# Editing an antibody Fv against an aphid SUMO protein

The target is small ubiquitin-related modifier 2-like isoform X1 from Aphis gossypii.

Target sequence: MVENRGDAYERIKLLVRDREHTSIKFKIRKNTLLKKLMNAYCVRTGMDMATTRFRYDGNMLNENDTPYTTNMGEGDVIEVFQAQIGG

Starting Fv (VH and VL, each numbered sequentially): VH: EVQLVESGGGLVQPGGSLRLSCVASGLTVSTFIMSWVRQAPGKGLEWVSAIKGSGSRTYYSDSVKGRFTISRDSSMNTLYLQMDSLRVEDTAVYFCARYQLSPATGGGRRAIFIDYWGQGTLVTVSS VL: QSVVTQPPSVSAAPGQKVTISCSGGSFLSDSDLLSWYQQLPGTAPKLLIYDNNKRPSGIPDRFSGSKSGTSATLDITGLQTGDEADYYCGTFDRSNHRQVFGGGTKLTVL

Modelled complex:
């Protein structure tokens, strides 16, 4: 539940970084569903959304999360990786 | 079987320096938000500092800003607290701590909380 | 001075219920989420409750938390002598990017 209006509309830069330390920058509002960022990343890179995982400060992100609900800030890094099969 | 083991505490005179270390096992320090929390003898818990797993940002309590520096070394899986210009009021047990983000619940706010603590290392600042 | 207030001490007999309060007044909002930590004598704190009322694995259900508005409580039922400890509530201050703890409550089991 978003209770505070002011900072939820703030636009921030987020870096999506893969295991090889290649980063793609996204600028989105804090109330934007992360599904939008995840989809945009997968389209740009050709990665399959179904097998791609996004992690923030050690924690798996869900498509219904927002930068606001996860307390993300300017310049924060989202890690991206492929889901492992068999473990 | 996460373990956080602090070391580097000891007796130091006011104005001196110490570097605390926290060696982690069962977790990778460069993945998580890591923090130092201290407790003066007979007193409550006081948050000191935190660092993002990426290293992108560091945070300090007002009481230690400019004197303490939090850092980490990914290759050694170790969190550090460099303490300079030490004062008597810095006397405390210093705990290493890992933050977690609460599980997703369909779009609700996810809290940040401490899920693991080390056993602490004592810093005594005295003449 | 802590912006989150706890009573300095509480006591109850074994088997009884004790309630420990945590009040933030104007510091906390309805949407803030609290955690509770137990510190047994001579030991490090450990997590008891996160997200106001969730228990991590290994914490028995006789420990429960709740929050209404800017006030929260930790309830301990079936009190045991091993529950004698200091209890801290805590929350992350999103505006200032820092952890805040209550002043702590010493529980004595008589």
């Amino acid at each position: 539940m978003v209770e505070n209006r002011g900072d939820a509309y703030e636009r921030i830069k987020l870096l999506v970084r893969d295991r090889e330390h290649t980063s793609i920058k996204f600028k989105i509002r804090k109330n934007t569903l992360l599904k939008k960022l995840m989809n945009a990343y997968c389209v740009r890179t050709g990665m399959d959304m179904a097998t791609t995982r996004f992690r923030y400060d050690g924690n798996m992100l869900n498509e219904n999360d927002t930068p606001y609900t996860t307390n993300m800030g300017e310049g924060d890094v989202i890690e991206v990786f492929q889901a492992q099969i068999g473990g | 079987e996460v373990q956080l083991v602090e070391s580097g505490g000891g007796l130091v005179q006011p104005g001196g320096s110490l570097r605390l270390s926290c060696v982690a096992s069962g977790l990778t320090v460069s993945t998580f938000i890591m923090s130092w929390v201290r407790q003066a003898p007979g007193k409550g818990l006081e948050w000191v500092s935190a660092i993002k797993g990426s290293g992108s940002r560091t945070y300090y309590s007002d009481s230690v800003k400019g004197r303490f520096t939090i850092s980490r070394d990914s290759s050694m899986n170790t969190l550090y607290l460099q303490m300079d210009s030490l004062r008597v009021e810095d006397t405390a047990v210093y705990f290493c701590a890992r933050y977690q983000l609460s599980p997703a619940t369909g779009g609700g706010r996810r809290a940040i909380f401490i899920d693991y603590w080390g056993q602490g290392t004592l810093v005594t600042v005295s003449s | 001075q802590s912006v989150v207030t706890q009573p300095p001490s509480v006591s109850a007999a074994p088997g009884q219920k004790v309630t420990i309060s945590c009040s933030g007044g104007s510091f906390l909002s309805d949407s803030d989420l609290l955690s509770w930590y137990q510190q047994l004598p001579g030991t490090a704190p450990k997590l008891l409750i996160y997200d106001n009322n969730k228990r991590p694995s290994g914490i028995p259900d006789r420990f429960s938390g709740s929050k209404s508005g800017t006030s929260a409580t930790l309830d301990i039922t079936g009190l045991q002598t091993g529950d004698e400890a200091d209890y801290y509530c805590g929350t992350f201050d999103r505006s200032n990017h820092r952890q805040v703890f209550g002043g702590g409550t010493k529980l004595t089991v008589l």

All structures and binding outcomes here are computed predictions, not assay results.

## 1. VL S31L

Q: VL S31 hydrogen-bonds to target E3 through its side chain and backbone. What does leucine do in its place?

A: Predicted affinity is higher, and the mutant becomes the running best. VL L31 gives up the hydrogen bonds and packs against E3. Covering the glutamate's carbon chain may be worth more than polar bonds that water can also supply.

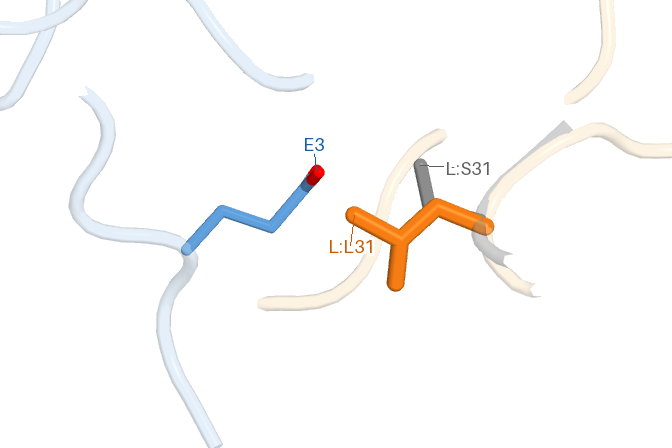
VL S31L beside target E3, with the old side chain gray, the new one orange and target residues blue. The close-ups each come from a single predicted structure, whose polar contacts are dashed; the description keeps to bonds found in a majority of the models.

## 2. VH I33R

Q: VH I33, in CDR-H1, rests against target D57. How does arginine fare there?

A: The modelled interaction gets stronger, so the edit is carried forward. VH R33 keeps the packing and takes over a salt bridge to D57 from VH K52, while the VH G53 backbone gains a hydrogen bond to D57. A positive side chain probably suits this acidic spot better than a hydrocarbon.

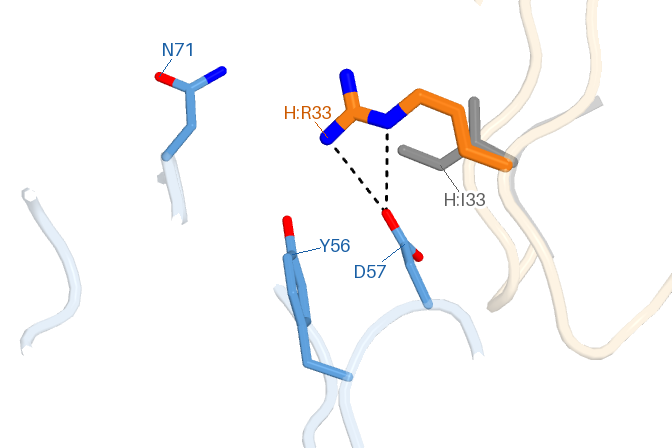
VH I33R with target Y56, D57 and N71.

## 3. VH S54Y

Q: VH S54 packs against target V77. What comes of a much larger tyrosine?

A: The mutant ranks about level with the running best and is set aside. VH Y54 still meets V77, and also packs against and hydrogen-bonds to target E79. These added contacts bring no evident gain.

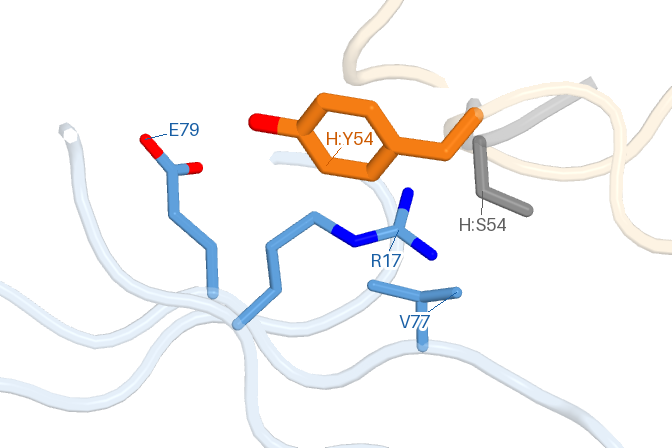
VH S54Y with target R17, V77 and E79.

## 4. VH S56T

Q: VH S56 only grazes target G75 and D76. Does threonine change anything?

A: Predicted affinity holds steady, and the running best stays. VH T56 brushes the same residues and target V77, while VH R33 loses its packing on D57. The extra methyl group probably sits too far out to matter.

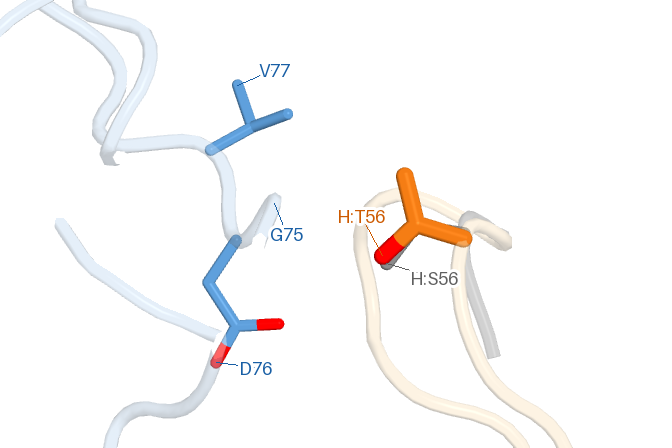
VH S56T with target G75, D76 and V77.

## 5. VL S29G

Q: VL S29 has no lasting contact with the target. What happens with glycine?

A: The ranking hardly moves, so serine stays. VL G29 makes no stable contact either, which suggests that this side chain contributes little.

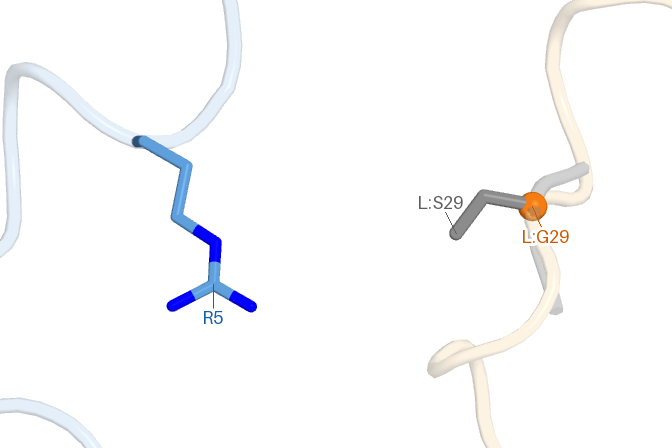
VL S29G with target R5.

## 6. VH G53R

Q: VH G53 hydrogen-bonds to target D57 through its backbone. What is the effect of arginine?

A: The mutant is predicted to bind far worse and is dropped. VH R53 packs against D57 and target E79 and forms a salt bridge with E79, but it loses the backbone bond and lies near the positive target R17. Repulsion and a disturbed loop likely outweigh the gains, which include a salt bridge from VH R57 to target D76.

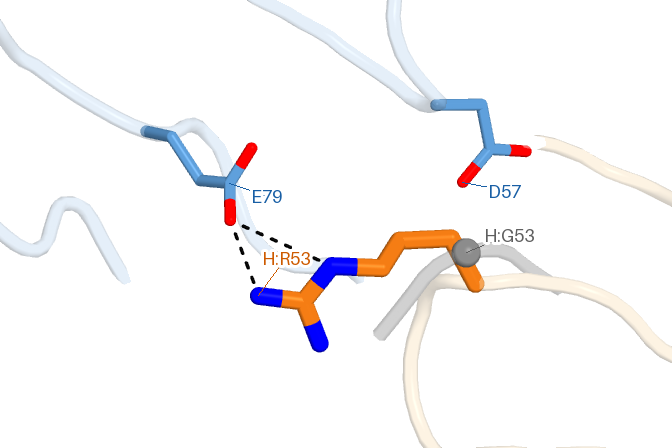
VH G53R with target D57 and E79.

## 7. VH S56A

Q: VH S56 lies lightly against target G75 and D76. What if alanine replaces it?

A: The modelled interaction is about as strong, and the edit is not kept. VH A56 just brushes G75, so the serine hydroxyl appears dispensable.

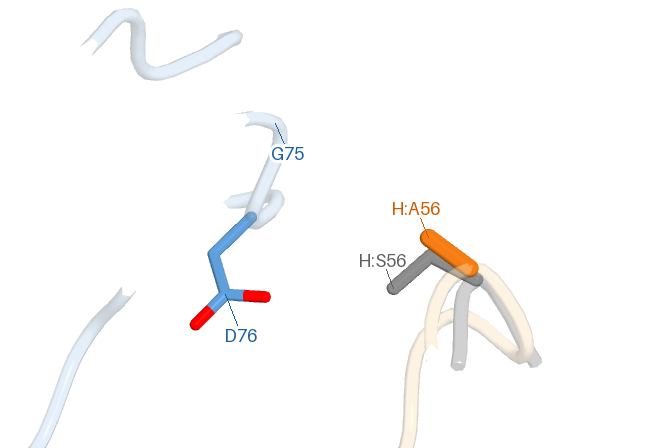
VH S56A with target G75 and D76.

## 8. VH S56Q

Q: How does the longer glutamine compare with VH S56 and its faint contact with target G75 and D76?

A: Predicted affinity is again similar, leaving the running best in place. VH Q56 finds no steady partner, as might be expected at the edge of an interface.

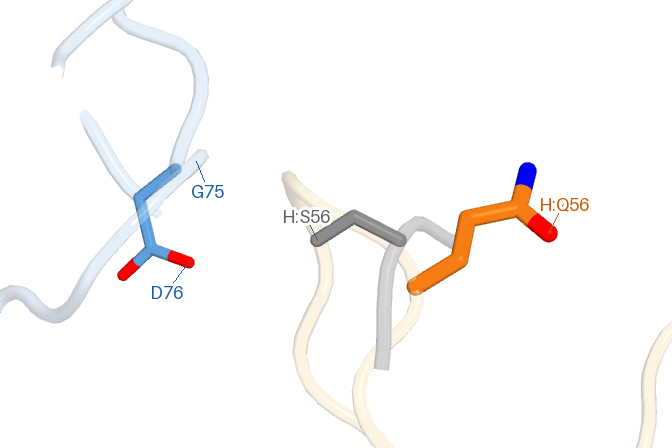
VH S56Q with target G75 and D76.

## 9. VH G55S and VH R57K

Q: VH G55 has no stable target contact, and VH R57 hydrogen-bonds to the backbone of target E74. What do serine and lysine, respectively, do together?

A: The pair ranks about the same and is not adopted. VH S55 packs against and hydrogen-bonds to target D76, VH K57 loses steady contact, and VH R33 no longer packs on D57. Gains and losses may cancel, or all may be minor.

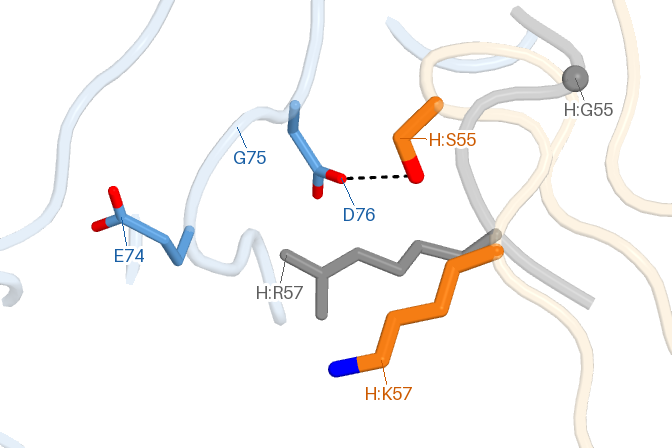
VH G55S and VH R57K with target E74, G75 and D76.

## 10. VH R57S

Q: What follows when VH R57, with its bond to the target E74 backbone, is shortened to serine?

A: Little change in affinity is expected, and arginine stays. VH S57 only skims target D76, to which VH S56 now hydrogen-bonds. As in the lysine mutant, the E74 bond seems replaceable.

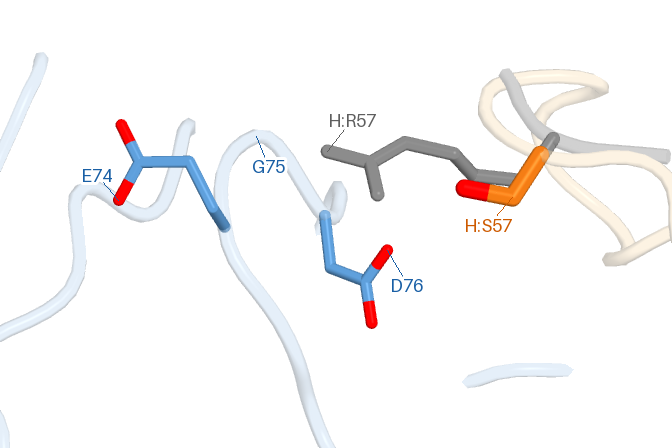
VH R57S with target E74, G75 and D76.

## 11. VH F32Y and VH S56P

Q: VH F32 packs against target G58, while VH S56 grazes G75 and D76. How do tyrosine and proline, respectively, perform?

A: This mutant is predicted to bind about as well, so the running best stands. VH Y32 still covers G58, and VH P56 has no steady contact. VH S54 gains contacts with target Y56 and D57, while VH R33 loses its packing on D57. Keeping an aromatic ring may preserve the fit over G58.

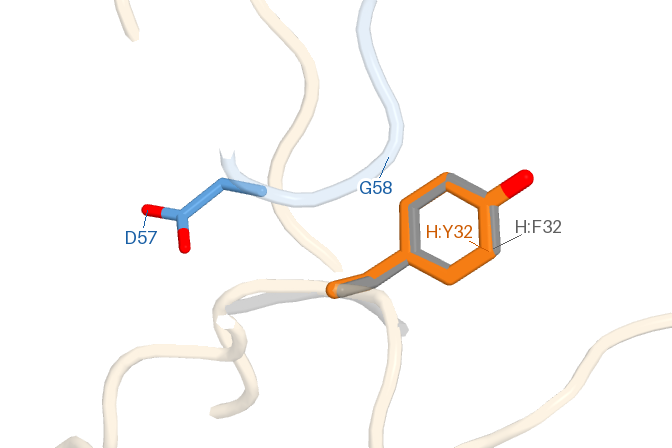
VH F32Y with target D57 and G58.

## 12. VH L101M and VH A104L

Q: In CDR-H3, VH L101 packs against target N59 and bonds to it through the backbone, and VH A104 touches target N62. What results from methionine and leucine, respectively?

A: The pair is expected to enhance affinity and joins the running best. VH M101 keeps the N59 contacts and reaches target Y56 and T70, while VH L104 spreads over target N62, N64, D65 and T69. Nearby, VH T31 gains packing on target R55, and VH I112 leaves target N71. Broader packing is the likely benefit, though neither edit can be credited alone.

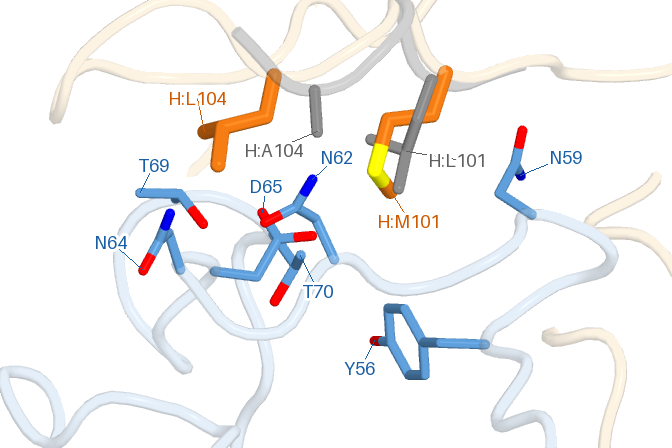
VH L101M and VH A104L with target Y56, N59, N62, N64, D65, T69 and T70.

## 13. VH R109D

Q: VH R109 now forms a salt bridge with target E3 and packs against target Y68. What does reversing its charge do?

A: Predicted affinity is lower, and the edit is discarded. VH D109 pairs with target R5 but puts a negative charge near E3. VH M101, VH L104 and VL L31 also lose some packing. Losing arginine's charge and reach probably costs more than the new pairing returns.

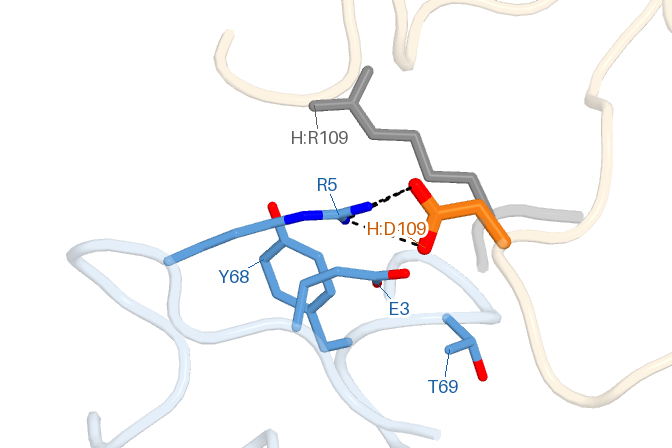
VH R109D with target E3, R5, Y68 and T69.

## 14. VL D30E

Q: VL D30 lies against target M1. Does lengthening it to glutamate matter?

A: The mutant ranks much like the running best, which is retained. VL E30 has no steady contact, and VH R109 loses its salt bridge to target E3. That bridge alone may therefore count for little.

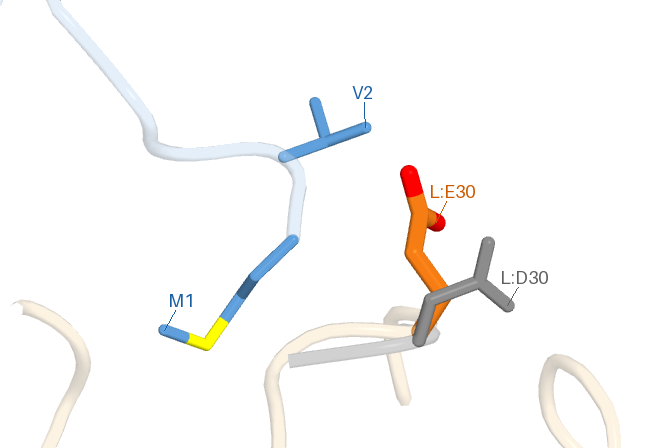
VL D30E with target M1 and V2.

## 15. VH R33S and VH R109Q

Q: VH R33 packs and forms a salt bridge with target D57, and VH R109 engages target E3 and Y68. What happens when they become serine and glutamine, respectively?

A: The modelled interaction gets weaker, so both arginines stay. VH S33 only hydrogen-bonds to D57, and VH Q109 just skims target Y68 and T69. VH K52 switches its salt bridge from target D76 to D57, and VH R57 picks up D76. Earlier mutants suggest that both arginines matter, but their shares of this loss cannot be separated.

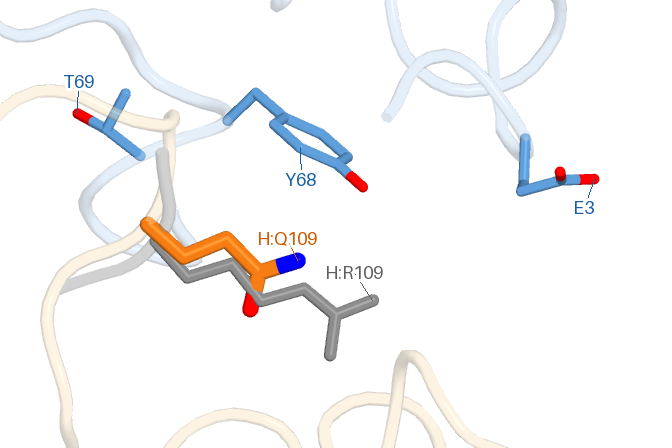
VH R109Q with target E3, Y68 and T69.

## 16. VH F32L

Q: VH F32 lays its side chain against target G58. How does leucine do there?

A: The edit is expected to reduce affinity and is left out. VH L32 still packs on G58, but VH T31 loses target R55, VH Q100 its hydrogen bond to target N59, and VH L104 target N62. Since the tyrosine mutant held level, an aromatic ring may help position the neighbouring residues.

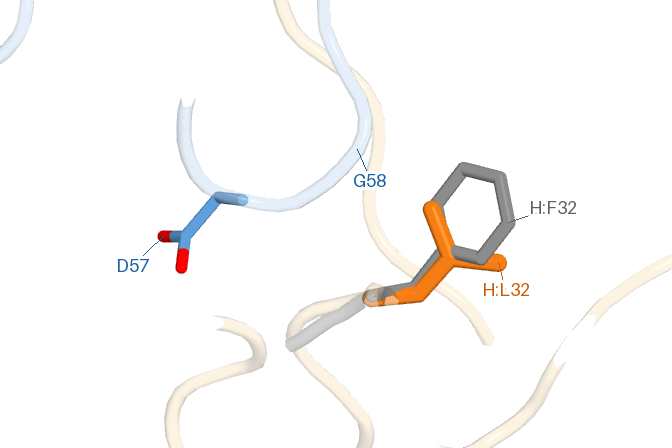
VH F32L with target D57 and G58.

## The final design

The best design overall is mutant 12, carrying VL S31L and VH I33R, L101M and A104L. It ranks far better than the start, and its interface is predicted with confidence.

Final sequence: VH: EVQLVESGGGLVQPGGSLRLSCVASGLTVSTFRMSWVRQAPGKGLEWVSAIKGSGSRTYYSDSVKGRFTISRDSSMNTLYLQMDSLRVEDTAVYFCARYQMSPLTGGGRRAIFIDYWGQGTLVTVSS VL: QSVVTQPPSVSAAPGQKVTISCSGGSFLSDLDLLSWYQQLPGTAPKLLIYDNNKRPSGIPDRFSGSKSGTSATLDITGLQTGDEADYYCGTFDRSNHRQVFGGGTKLTVL

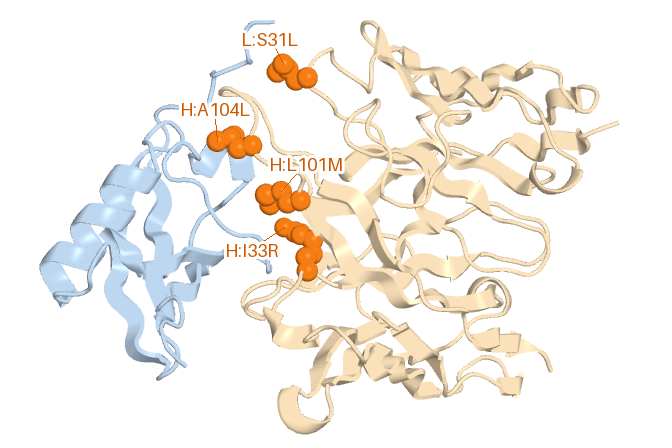
The final complex, with the target pale blue, the binder pale orange and side chains that differ from the start as orange spheres.

## What this target wants

The predictions favor positive side chains facing the target's acidic loops: VH R33 at D57, and VH R109 near E3, where its packing on Y68 may matter as much as its charge. VH K52 at target D76 and VH R110 at target D65 fit this pattern, though neither was edited.

They also favor larger hydrophobic side chains, even against polar residues: VL L31 over target M1 and E3, and, as a pair, VH M101 at target Y56, N59 and T70 with VH L104 across target N62, N64, D65 and T69. An aromatic ring at VH 32 suits the site over target G58, and glycine at VH 53 preserves a backbone bond to target D57.

The models argue against arginine at VH 53 beside target R17, aspartate at VH 109, leucine at VH 32, and removing the VH 33 and 109 arginines together. The edits tried at VH 54 to 57 and VL 29 and 30 leave predicted affinity about the same, even when they add a hydrogen bond.